The target was 7,8-dihydroneopterin aldolase, a folate biosynthesis enzyme, from Piscirickettsiaceae. The site in question was a largely helical surface with a short adjoining loop, and the binder was a nanobody.

Target sequence: MDWIHIEGIRAQCVIGVHDWEKQSPQPIEIDLNLGCDLSAAGQSDDLTQTLDYKAITDDVLAWAQASRFELIETLAETLCQQLLDRYPLAQSVKMKLMKPHAVPYVGNVGLSIERHRGE

Starting nanobody: QVQLVESGGGLVQAGGSLRLSCAVSGRTFRIYIAGWFRQAPGKEREFVATIFTGTGETLYADSVKGRFTISRDTAKNMVFLQMNSLKIEDTALYYCAVGTLNIDLALWNPRLFVYWGQGTQVTVSS

Residues are numbered sequentially along each chain, not by an antibody scheme. All structures and outcomes here were computed, not measured. Each variant was built on and compared with the template, the best design up to that point. The first template, the starting nanobody, had no reliably modelled placement on the target.

## Variant 1

L101→Y, N102→I, L107→F and R111→V changed four positions in the binder's third binding loop, CDR3, none with known contacts. All told, the variant was predicted to bind more weakly. It too lacked a dependable placement, so contacts offered no explanation.

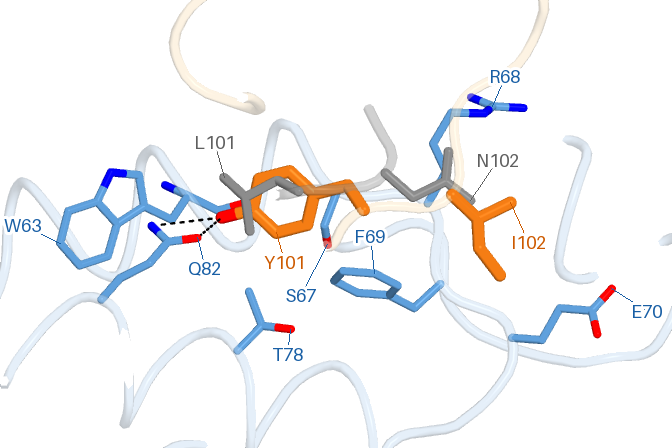
L101→Y and N102→I near target W63, R68 and F69, with old side chains gray, new ones orange and target residues blue. Only one of the repeated predictions is pictured each time, with dashes for its possible hydrogen bonds; the text counts only contacts that most of the models share.

## Variant 2

L101→F and V114→F replaced two aliphatic CDR3 residues, whose partners were unknown, with aromatic rings. With these changes, the binder was expected to bind worse. Its position stayed uncertain.

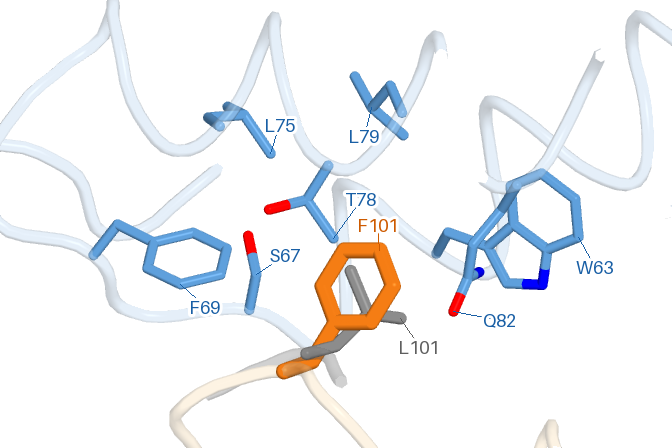
L101→F near target W63, F69 and Q82.

## Variant 3

Y32→F in CDR1 accompanied L101→Y, L112→Y and F113→Y in CDR3, again with no established contacts to lose. The modelled interaction lost strength against the template. No trustworthy interface emerged to show why.

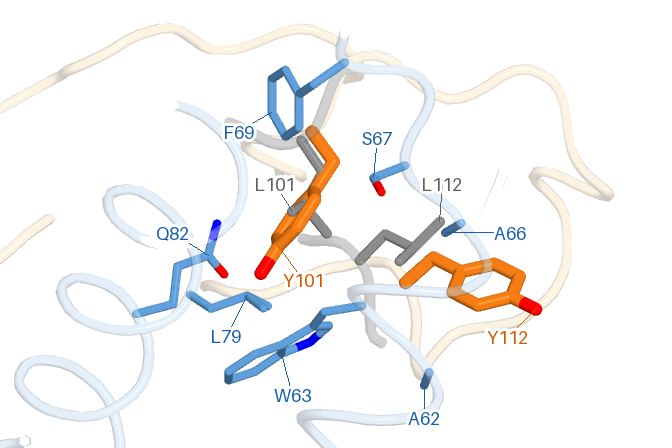
L101→Y and L112→Y near target A62, W63 and A66.

## Variant 4

L101→V, N102→M, I103→F and V114→S reshaped the still unplaced CDR3. In the prediction, the combination seemed to hurt binding, and the binder's location remained unresolved.

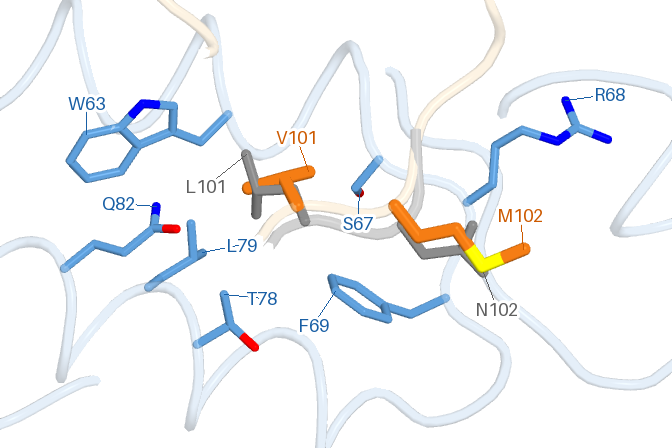
L101→V and N102→M near target W63, R68 and F69.

## Variant 5

V114→Q and Y115→R made the end of CDR3, also without defined partners, more polar. They left the nanobody a weaker predicted binder. Once more there was no credible complex to interpret, and the starting sequence remained the template.

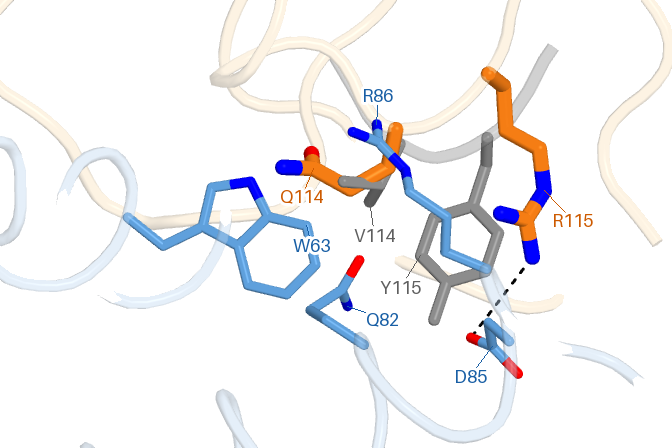
V114→Q and Y115→R near target W63, Q82, D85 and R86.

## Variant 6

G99→T gave a CDR3 glycine a small branched side chain, and F113→Y added a hydroxyl later in the loop. Neither old residue had known contacts. Overall, this variant was predicted to bind far more strongly, and it became the template.

The binder now had a defined placement. T99 grazed target Q82, and the backbone of Y113 hydrogen-bonded to target R86. Such modest contacts hardly explained the gain. Replacing a flexible glycine may have steadied the loop, but neither change was tested alone.

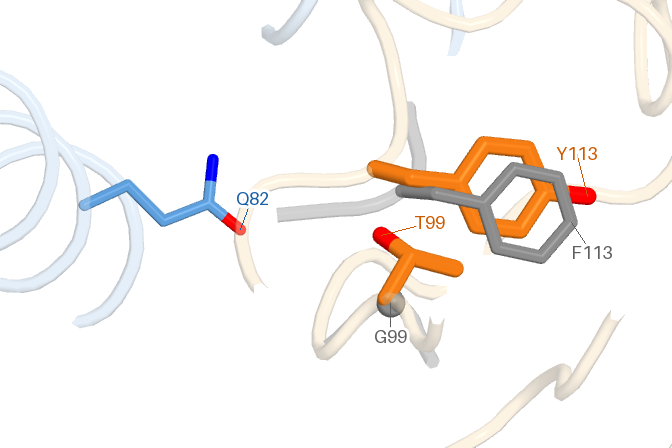
F113→Y and G99→T, shown with target Q82.

## Variant 7

P110→Q and V114→N both altered CDR3. P110 had only brushed target R86, while V114 had rested against target W63 and Q82. Binding was expected to be far worse with this pair.

The binder lost its defined placement. Removing proline may have loosened the loop, and polar asparagine was probably a poor partner for the tryptophan ring.

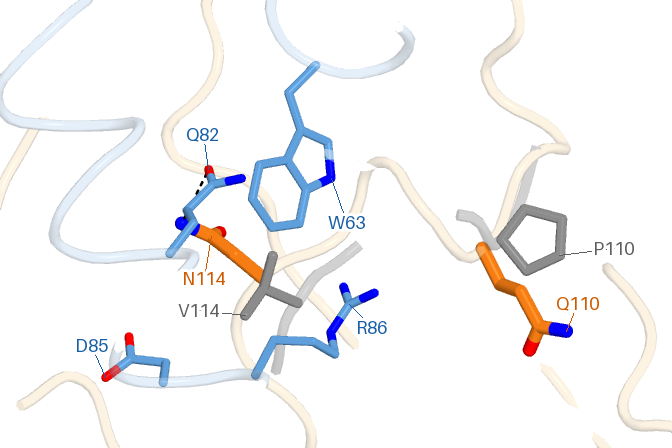
V114→N and P110→Q near target W63, Q82 and R86.

## Variant 8

T100→P and V114→F replaced a CDR3 threonine that hydrogen-bonded to target Q82 and the valine lying against W63 and Q82. The computed interaction lost much of the template's strength.

P100 made only glancing contact with target F69 and T78, although F114 reached W63, T78 and Q82. Elsewhere, binder F29 lost its packing with E77 and Q81, and binder L101 its packing with Q82. Proline's rigid backbone, which cannot donate a hydrogen bond, or phenylalanine's bulk may have shifted the binder.

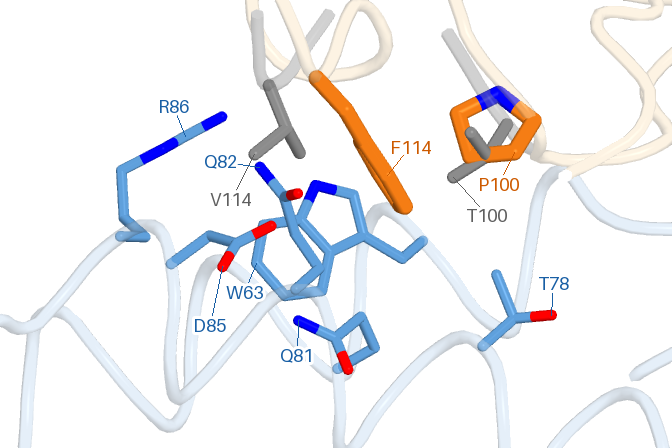
V114→F and T100→P near target W63, T78 and Q82.

## Variant 9

T100→L and A106→G were both in CDR3, where T100 bonded to target Q82 and A106 had no lasting contact. The pair seemed to help predicted binding, and both changes entered the template.

L100 lay against target Q81 and Q82 and hydrogen-bonded to Q82 through its backbone. Binder T99 also gained a bond to Q82, while G106 stayed clear of the target. Leucine plausibly covered the glutamines' carbon stems without sacrificing polar bonding, though a contribution from glycine could not be excluded.

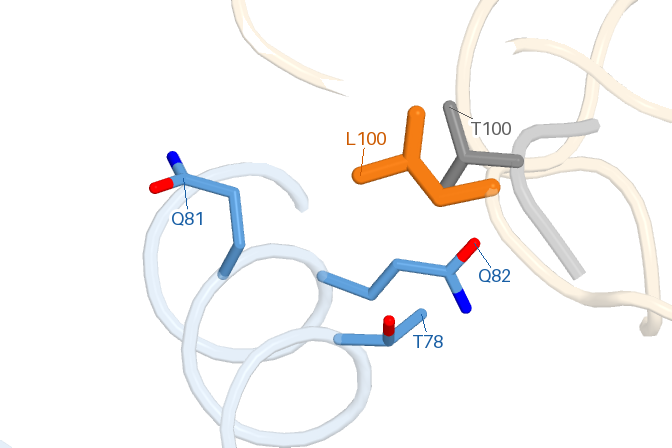
T100→L beside target T78, Q81 and Q82.

## Variant 10

G54→R changed a CDR2 residue with no persistent contact. V114→A shortened a side chain that now touched target W63, Q82, D85 and R86. Together they left a weaker binder in the model.

R54 found no partner, and A114 kept only W63 and Q82. Alanine probably filled this space less well, and a new bond from binder N102 to the target's R68 backbone apparently did not compensate.

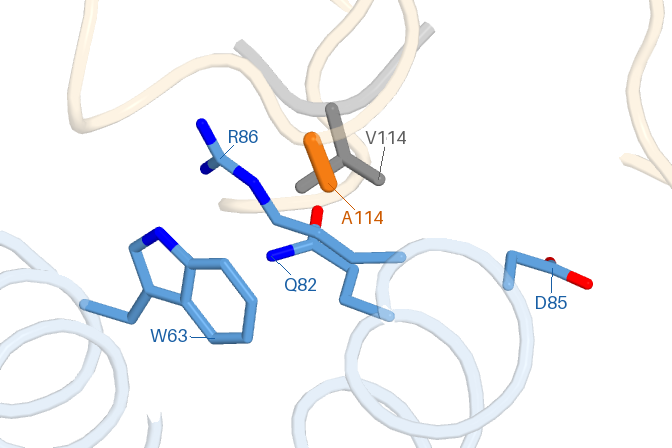
V114→A among target W63, Q82, D85 and R86.

## Variant 11

N102→I and V114→E followed in CDR3. N102 had shared a backbone-to-backbone hydrogen bond with target R68 and leaned on F69, while V114 sat among W63, Q82, D85 and R86. Taken together, the changes were predicted to weaken binding greatly.

No reliable placement survived. Glutamate may have been costly to bury beside W63 and the acidic D85, and branched isoleucine may have disturbed the backbone pairing.

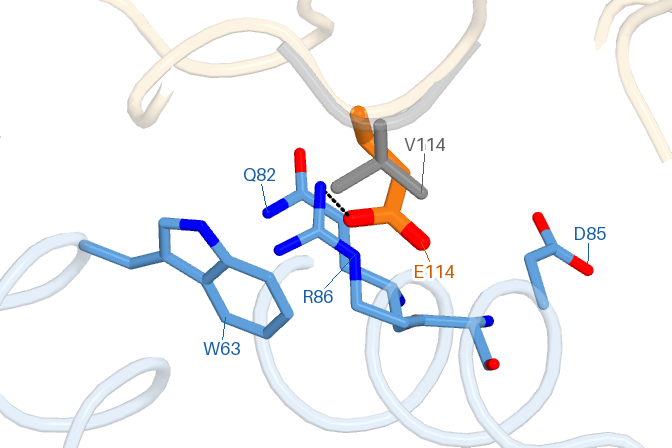
V114→E near target W63, Q82, D85 and R86.

## Variant 12

F29→R in CDR1 replaced a ring lying on target E77 and Q81. L112→I in CDR3 replaced a leucine nestled against target A62, W63 and A66. With both made, the binder was expected to bind much worse.

R29 touched and hydrogen-bonded to T78 instead, and I112 merely skimmed W63 and A66. Binder R27 gained a bond to the target's E119 backbone, but binder Y32 and L100 lost their packing with F69 and Q82, respectively. The new polar bonds evidently did not repay the lost packing. Isoleucine, branching closer to the backbone, may have fitted the hydrophobic patch poorly.

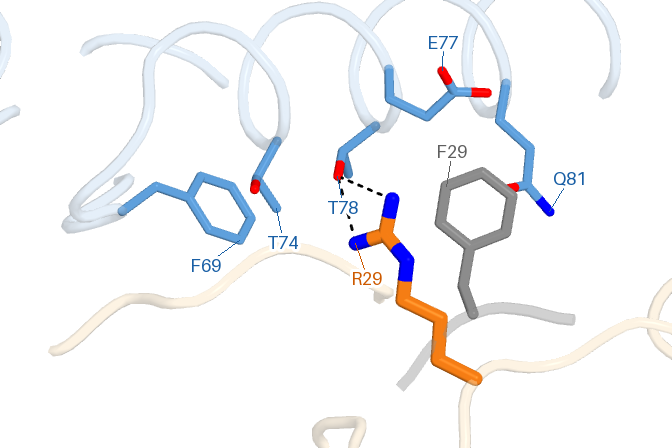
F29→R near target E77, T78 and Q81.

## Variant 13

L100→N, L101→F, P110→S and R111→Y altered four CDR3 contacts. L100 had covered target Q81 and Q82, L101 had touched W63 and Q82, and P110 had grazed R86. R111 had formed a salt bridge with target D59, touched A62 and bonded through its backbone to W63 and R86, though its charge lay near the similarly positive R86. The predicted interaction fell far below the template's.

The placement became uncertain again. Disturbing both leucines was a plausible cause, but no single change could be blamed.

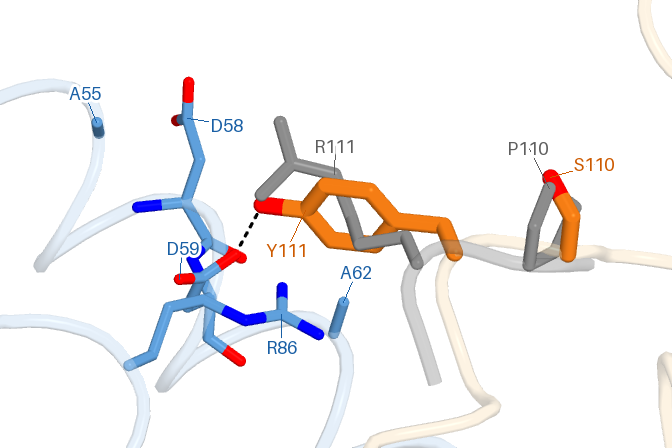
R111→Y and P110→S near target D59, A62 and R86.

## Variant 14

L100→I and R111→N revisited the leucine on target Q81 and Q82 and the arginine paired with target D59. In the model, the combination seemed roughly binding-neutral, and the template was kept.

I100 packed against T78, Q81 and Q82, but neither it nor binder T99 bonded to Q82. N111 gave up the salt bridge and A62 contact while retaining the backbone bonds to W63 and R86. Binder N102 gained packing and a bond with R68. The salt bridge thus appeared dispensable, perhaps because repulsion from R86 vanished with it.

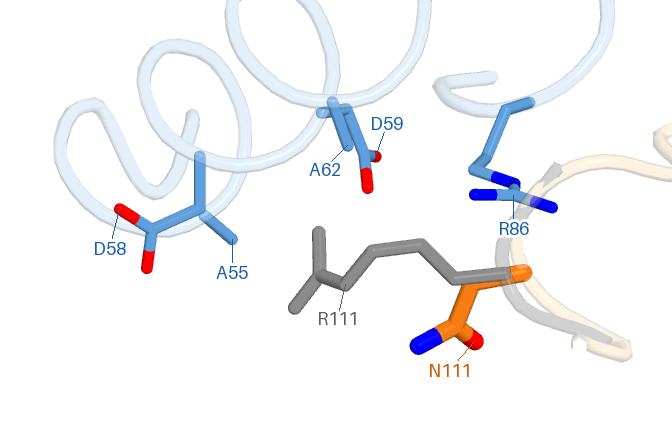
R111→N near target D59, A62 and R86.

## Variant 15

F52→R and G54→N in CDR2 joined I103→L and N109→D in CDR3. Only I103 had consistently touched the target, at A66 and S67. These changes left the nanobody a stronger predicted binder, and all four were kept.

L103 touched only A66, and the other three new residues stayed off the target. Binder N102 gained packing on R68 and a bond to its backbone, and binder L107 reached A66. Meanwhile, binder T99 lost its Q82 bond and binder D104 its packing on R68. CDR3 may have settled more favorably, but the contacts did not single out a cause.

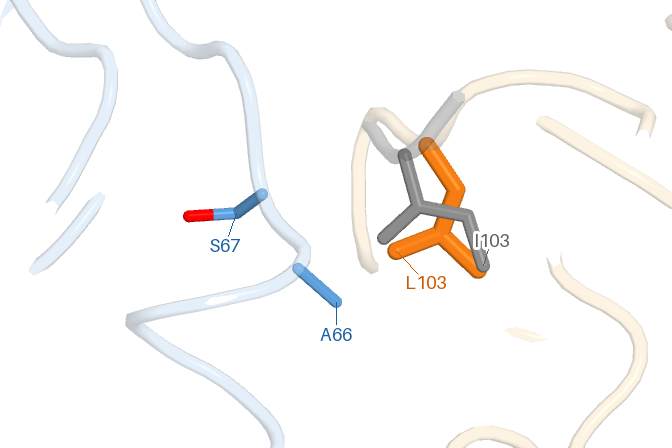
I103→L beside target A66 and S67.

## The resulting design

Variant 15 was the best overall, carrying F52→R, G54→N, G99→T, T100→L, I103→L, A106→G, N109→D and F113→Y. It was predicted to bind far better than the starting nanobody, although confidence in its interface was only moderate.

Final sequence: QVQLVESGGGLVQAGGSLRLSCAVSGRTFRIYIAGWFRQAPGKEREFVATIRTNTGETLYADSVKGRFTISRDTAKNMVFLQMNSLKIEDTALYYCAVTLLNLDLGLWDPRLYVYWGQGTQVTVSS

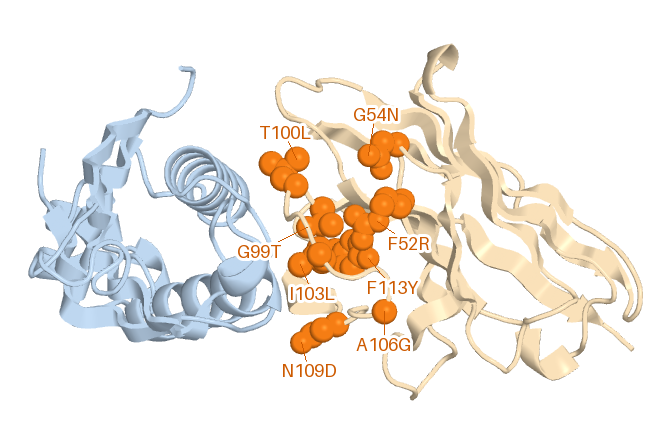
The whole final complex, with the target pale blue, the binder pale orange and side chains differing from the start as orange spheres.

The predictions favored a binder whose CDR3 laid aliphatic side chains across the target's helices: leucine or isoleucine at 100 on Q82, L101 and V114 on W63 and Q82, L112 on A62, W63 and A66, and L103 and L107 on A66. Aromatic CDR1 residues extended the interface, with F29 on target E77 and Q81 and Y32 on F69.

Polar contacts bordered this core. Binder N102 hydrogen-bonded and D104 formed a salt bridge with target R68, while binder Y115 bonded to D85. The backbones at binder 111 and 113 engaged target R86, and arginine at 111 appeared optional. The T99 and Y113 pair, which first brought a defined placement, was worth keeping together.

The predictions disfavored variants that put proline at 100, arginine at 29 or isoleucine at 112, or that replaced L101, N102, P110 or V114. Because these changes always came with others, each was a caution rather than a proven rule.